Interviewer: What surface does this 93-residue minibinder cover on its target, a GRAM domain-containing protein from flowering plants (Mesangiospermae)?

The target sequence, possibly a single domain, is: MLHMKTGPSLADTAMGRIAQGTKVIAEGGYEKIFQQTFDTLPEEQLKKSYACYLSTSAGPVMGTLYLSSAKLAFCSDTPLSYKVGDQTEWSYYKGERRDV

The starting binder is: EETEEFYESPNGIEARYRYEKNGMTLTMTFIQTPDEALLEIELKDGGDLLKFTINLKDHVPGNLSPEEARRKIVEVAREAMEDAKETFLKIAQ

Backbone model:
């Protein structure tokens, strides 16, 4: 069985951008979002952030790539739903790689 | 530790940069055609693989001429690749 892998739809992209833009305004910029989303070192500095999508086995996930002095990190633009027993839970999809 | 691949297609260019250090690999692929401008960033750490795709047009002002936009896209791509490389070299020690 062959599954075609496609990028995010225009609607999904627009929705992610609206949610991310609102979050950035409310929280005072990407630097504050980065510091609130990930454990950071005291001297760690965010270099850049990029809107992107992360490829997963379940398809693309829209989010923001953060490049800092210490890590490469990703957080989805909106919470994603998943099941925990009988309940639906909502959380941001996050990932990072850093020096150990 | 470093390799660079560059090739053309009928509709555009594709440049690939690979850095390997301490069992980790960073591969970045810049794709520019008339229809799309993408930077793919792939980080491999042993058996773990992360692949990010940046639509470079999202990071370029919308009021530029096509020629100006193309030049700005290359500039943004180069900045992103340098930043990713710098971060990679720090985490791959």
């Amino acid at each position: 069985m062959l599954h075609m892998k496609t990028g995010p739809s225009l609607a999904d992209t627009a929705m992610g951008r609206i949610a991310q833009g609102t979050k950035v305004i409310a929280e005072g910029g990407y630097e504050k979002i980065f510091q609130q989303t990930f454990d950071t070192l005291p001297e760690e500095q965010l270099k850049k952030s990029y809107a992107c999508y992360l490829s997963t086995s379940a398809g693309p996930v829209m989010g923001t790539l953060y490049l800092s002095s210490a890590k490469l990190a990703f957080c989805s633009d909106t919470p994603l739903s998943y099941k925990v027993g009988d309940q639906t839970e909502w959380s941001y999809y996050k990932g990072e790689r850093r020096d150990v | 530790e470093e390799t660079e691949e560059f090739y053309e297609s009928p509709n555009g260019i594709e440049a690939r940069y690979r850095y390997e250090k301490n069992g980790m690999t960073l591969t970045m692929t810049f794709i520019q055609t008339p229809d799309e401008a993408l930077l793919e960033i792939e980080l491999k750490d042993g058996g773990d693989l992360l692949k990010f795709t940046i639509n470079l047009k999202d990071h370029v002002p919308g009021n530029l001429s096509p020629e100006e936009a193309r030049r700005k896209i290359v500039e943004v791509a180069r900045e992103a690749m340098e930043d990713a490389k710098e971060t990679f070299l720090k985490i791959a020690q």

Designer: It covers mainly strands and their adjoining loops. The binder's fifth strand pairs with the backbone of target Tyr53 and Ser55, and sets its Phe52 against a hydrophobic patch formed by target Cys52, Leu54, Leu65, Leu72 and Phe74. The binder's helix runs past target Tyr50, Lys48 and Lys47 toward Arg97. All structures and outcomes here are model predictions, and none comes from an experiment. Each step makes replacements in the template, the best binder so far.

Interviewer: What happens with K51R and F52Y?

Designer: Predicted binding is about the same, so the template stays. Binder Arg51 keeps the hydrogen bond to target Ser55, which needs only backbone atoms. The tyrosine meets the same hydrophobic residues as the phenylalanine, suggesting that the patch tolerates an added hydroxyl.

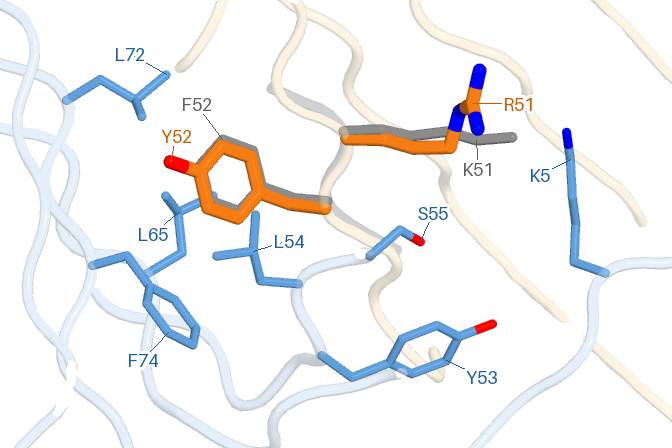
K51R and F52Y are shown with old side chains gray, new ones orange and target residues blue, including Leu54, Ser55, Leu65 and Phe74. The close-ups each come from a single predicted structure, whose polar contacts are dashed; the text follows the consensus of the predictions, so the two can differ.

Interviewer: And D45R with A80S?

Designer: Computed binding holds level, and neither is kept. On the binder's fourth strand, position 45 trades a faint contact with target Arg97 for one with Val100. In the helix, Ser80 rests against target Tyr50 as the alanine does and adds a hydrogen bond, without evident benefit to the pair.

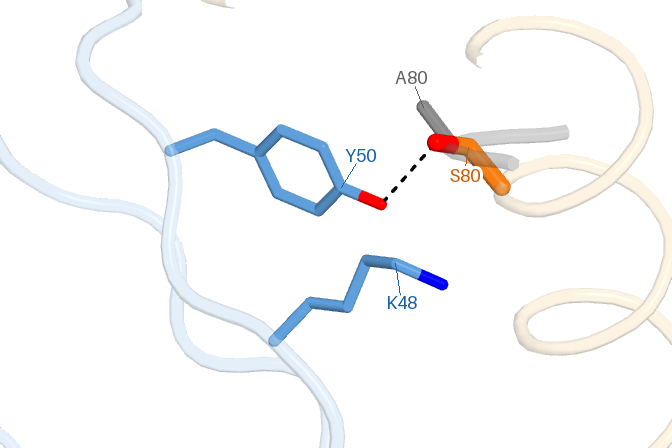
A80S is shown beside target Lys48 and Tyr50.

Interviewer: What about A80W and I91R, both in the helix?

Designer: Predicted binding is far weaker, so both are dropped. Where the alanine meets only target Tyr50, the tryptophan also reaches Lys48, Leu65, Leu67 and Leu72. Binder position 91 leaves target Arg97 and Arg98 to touch Ala70 and hydrogen-bond with its backbone. The whole binder shifts, making some new contacts, but its Phe52 and Thr87 lose target Leu72. Excess bulk or a positive charge near arginines could be responsible; this step cannot separate them.

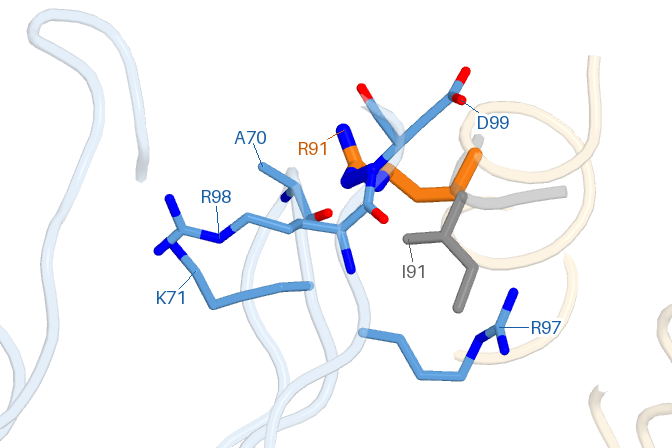
I91R is shown with target Ala70, Lys71, Arg97, Arg98 and Asp99.

Interviewer: How do Q32L and K51R fare?

Designer: They leave computed binding essentially unchanged, and the template stands. Binder position 32, on the third strand, has no lasting target contact with either side chain. Arg51 keeps its backbone bond and also leans against target Ser55. The salt bridge from binder Asp58 to target Arg17 disappears at no apparent cost.

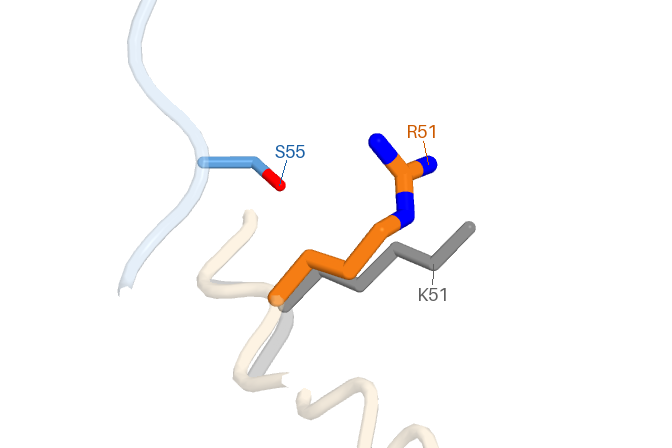
K51R is shown next to target Ser55.

Interviewer: What do E86Q and I91Y do?

Designer: Computed binding goes down sharply, and neither carries forward. Neutral Gln86 in the binder helix loses the glutamate's salt bridge to target Lys47. Binder Tyr91 lies against target Asp99 instead of Arg97 and Arg98. Both large losses so far involve replacing Ile91, which hints that it matters, though each includes another replacement.

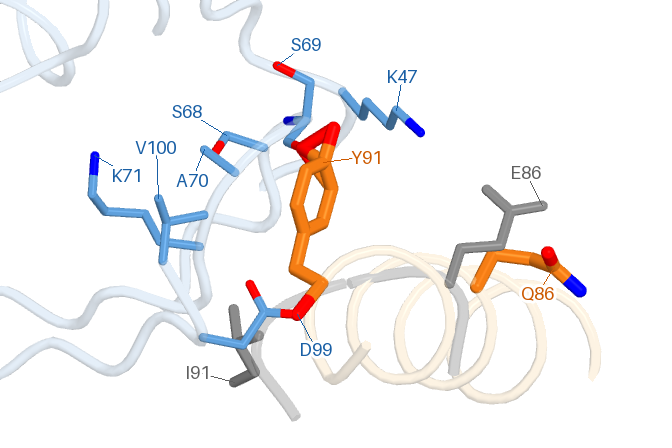
E86Q and I91Y are shown with target residues including Lys47, Lys71 and Asp99.

Interviewer: And I54L alone?

Designer: There is no real change in predicted binding, so isoleucine stays. On the binder's fifth strand, leucine keeps the contact with target Tyr50 and adds Cys52. These equally sized hydrophobic side chains seem interchangeable here.

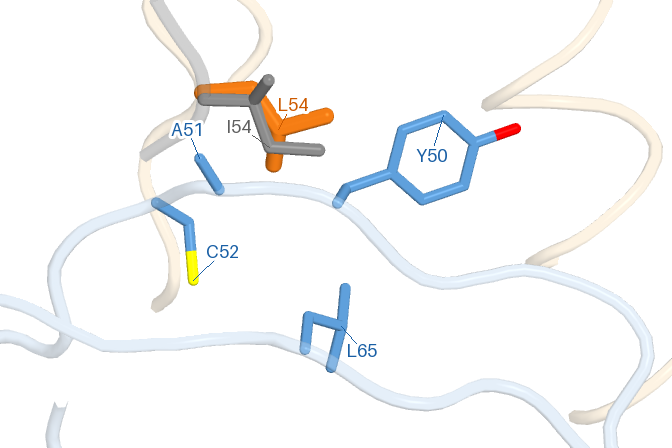
I54L is shown with target Tyr50, Ala51, Cys52 and Leu65.

Interviewer: What about L50W, on that same strand?

Designer: Predicted binding is stronger, and this becomes the template. The leucine touches target Leu54 and Arg97, whereas the tryptophan spreads across Leu72, Gly95, Glu96 and Arg97. Its broad ring probably covers this stretch better, since glycine leaves the backbone accessible and arginine offers a long side chain to lie against. The gain comes although binder Asp58 loses its salt bridge.

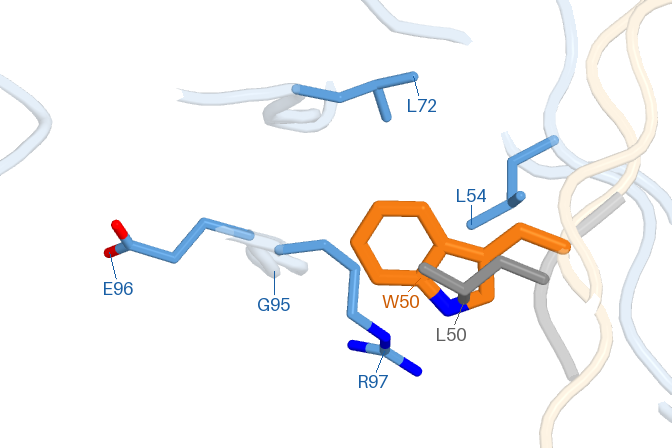
L50W is shown against target Leu54, Leu72, Gly95, Glu96 and Arg97.

Interviewer: With Trp50 in place, what does I41V do?

Designer: Computed binding stays about where it is, and the replacement is set aside. Ile41, on the binder's fourth strand, only grazes target Leu65. The shorter valine loses that touch, which apparently contributes little.

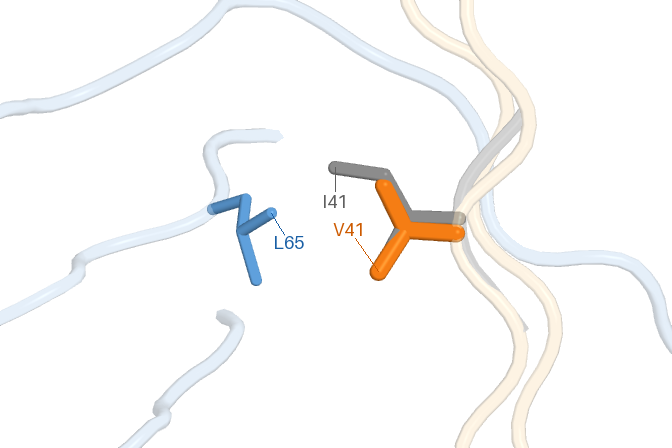
I41V is shown near target Leu65.

Interviewer: And E79Q in the helix?

Designer: Predicted binding is comparable, so the template keeps Glu79. That glutamate forms a salt bridge with target Lys48, while glutamine merely brushes Lys48 and Tyr50. The bridge from binder Glu86 to target Lys47 also goes, suggesting that neither charge pair is essential.

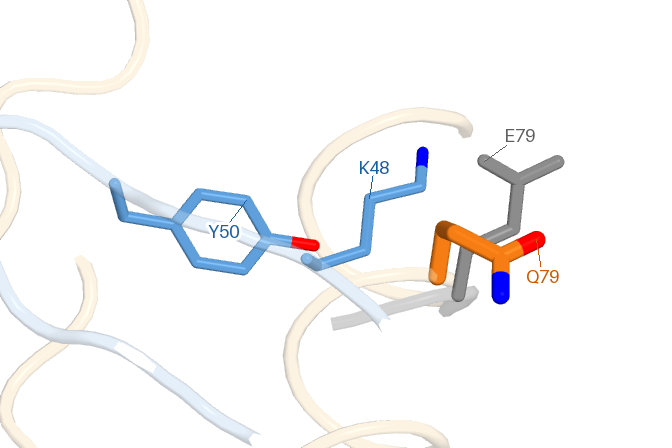
E79Q is shown with target Lys48 and Tyr50.

Interviewer: What comes of F52Q with D83N?

Designer: Computed binding goes down a long way, and both are rejected. In the template, Phe52 sits on the hydrophobic patch and Asp83, in the helix, pairs with target Lys48. The variant cannot be placed reliably on the target, so its contacts are unknown. A polar amide facing that patch is a plausible cause, but D83N may contribute.

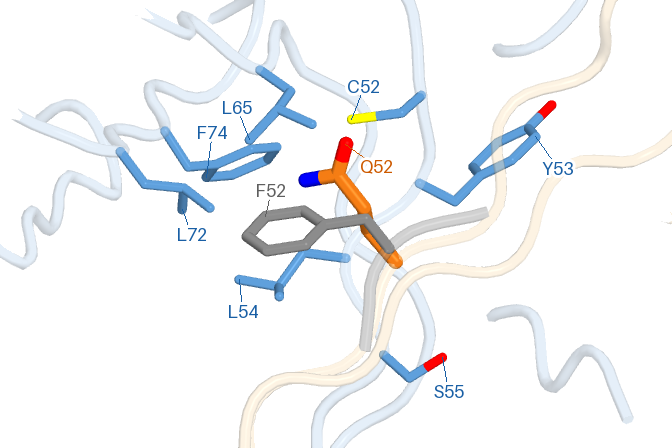
F52Q is laid onto the template's pose, with target residues including Cys52, Leu54, Leu65, Leu72 and Phe74.

Interviewer: What about F52L by itself?

Designer: It makes little difference to predicted binding, and Phe52 remains. Leucine retains target Leu54 and Phe74 but gives up Cys52, Leu65 and Leu72. Binder Trp50 now also reaches target Phe74, perhaps compensating. With Trp50 present, hydrophobic character at position 52 appears sufficient without a ring.

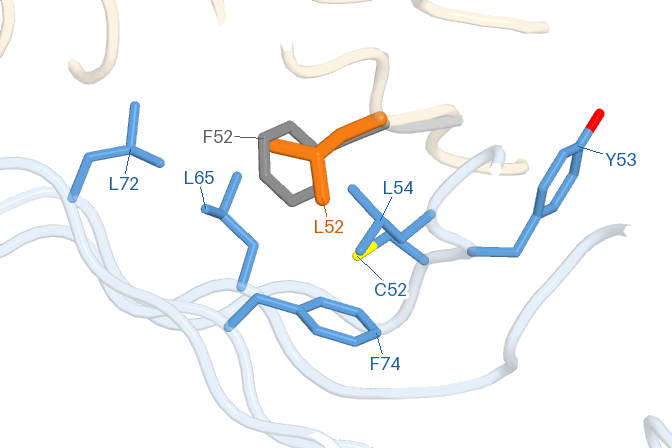
F52L is shown among target residues including Leu54, Leu65, Leu72 and Phe74.

Interviewer: How does the step with D83T and K90Y turn out?

Designer: Computed binding goes up, and both helix replacements join Trp50 in the template. Thr83 exchanges the aspartate's salt bridge to target Lys48 for close contact with Lys47, Lys48 and Leu67. At binder position 90, a lysine near the likewise positive target Lys47 becomes a tyrosine resting on target Ala70. Better nonpolar contact and less repulsion could each help, but neither replacement is tested alone.

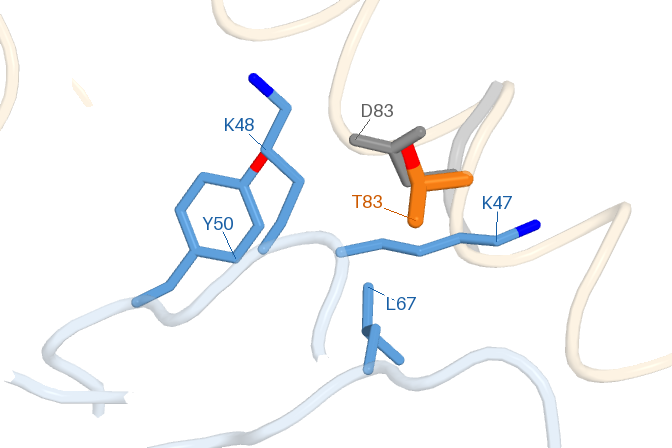
D83T is shown with target Lys47, Lys48, Tyr50 and Leu67.

Interviewer: And T87I, between those two?

Designer: Predicted binding is much the same, so threonine stays. It hydrogen-bonds to the backbone of target Ser68 and touches Lys71 and Leu72. Isoleucine cannot make that bond, but fits against target Leu67, Ser68 and Lys71, which may offset the loss.

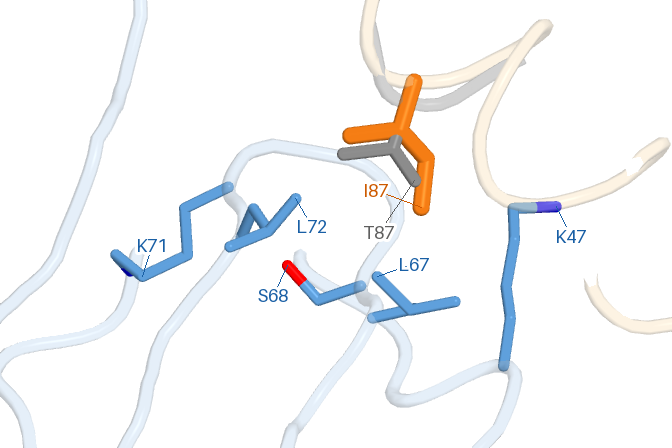
T87I is shown with target residues including Leu67, Ser68, Lys71 and Leu72.

Interviewer: What happens when K51R accompanies D58E?

Designer: The pair leaves computed binding level and is not adopted. Binder position 51 keeps its backbone bond to target Ser55, while its charge no longer sits close to target Lys5. In a binder loop, the longer Glu58 makes the same salt bridge to target Arg17 that Asp58 makes in the current template.

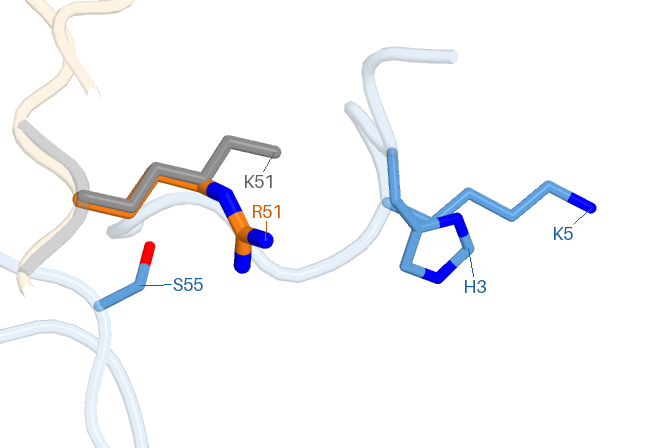
K51R is shown with target His3, Lys5 and Ser55.

Interviewer: And D58E with R70E?

Designer: No clear shift in predicted binding follows, so the template holds. Either acid at binder position 58 pairs with target Arg17. Position 70 in the binder helix has no consistent target contact before or after, which probably explains why reversing its charge is tolerated.

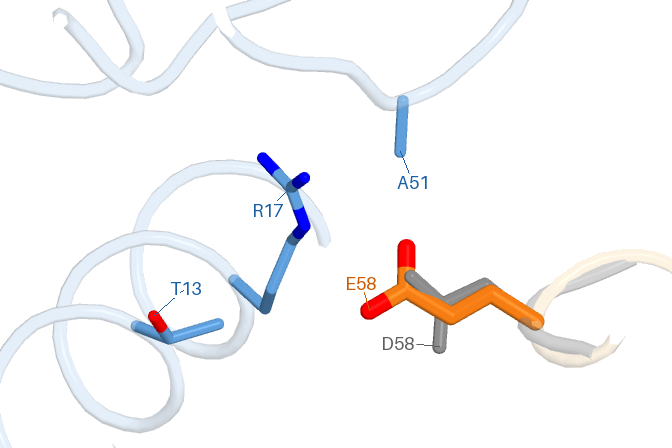
D58E is shown with target Thr13, Arg17 and Ala51.

Interviewer: What does K51R do on its own?

Designer: Computed binding is effectively unchanged, and Lys51 is retained. The backbone bond to target Ser55 persists, and the close approach to target Lys5 disappears. Any repulsion there seems too small to matter.

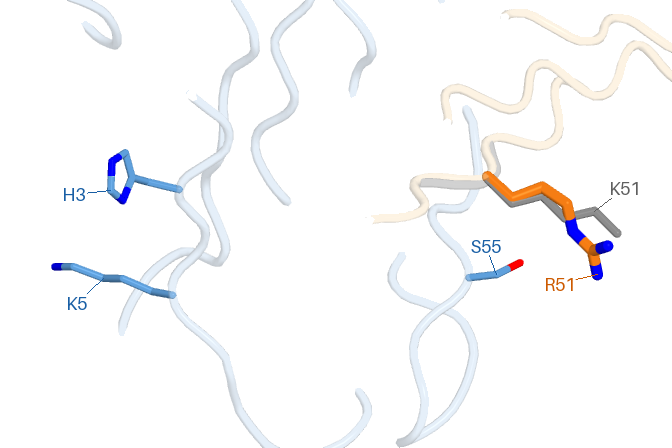
K51R alone is shown beside target His3, Lys5 and Ser55.

Interviewer: Which design is best overall?

Designer: The template carrying L50W, D83T and K90Y. Its predicted binding is stronger than the starting binder's, and its interface is modelled with confidence.

Its sequence is: EETEEFYESPNGIEARYRYEKNGMTLTMTFIQTPDEALLEIELKDGGDLWKFTINLKDHVPGNLSPEEARRKIVEVAREAMETAKETFLYIAQ

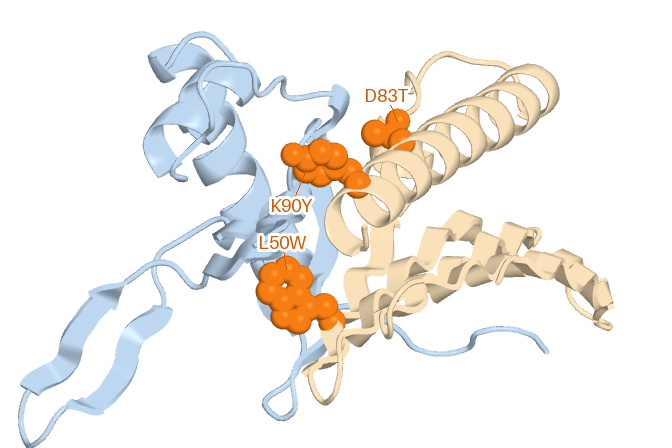
The whole final complex is shown with the target pale blue, the binder pale orange and the side chains from L50W, D83T and K90Y as orange spheres.

Interviewer: So what does this target want from a binder?

Designer: The predictions favor a strand paired with the backbone of target Tyr53 and Ser55, carrying largely nonpolar side chains. Tryptophan at binder position 50, covering target Gly95 to Arg97, is the one gain traced to a single replacement. Binder position 52 accepts phenylalanine, tyrosine or leucine on the hydrophobic patch, and position 54 accepts isoleucine or leucine.

Along the binder helix, they favor uncharged Thr83 and Tyr90 together, a small residue at 80, threonine or isoleucine at 87, and keeping Ile91 beside target Arg97 and Arg98. The salt bridges from binder positions 58, 79 and 86 appear less important. The combinations to avoid are A80W with I91R, E86Q with I91Y, and F52Q with D83N, each of which makes predicted binding much weaker.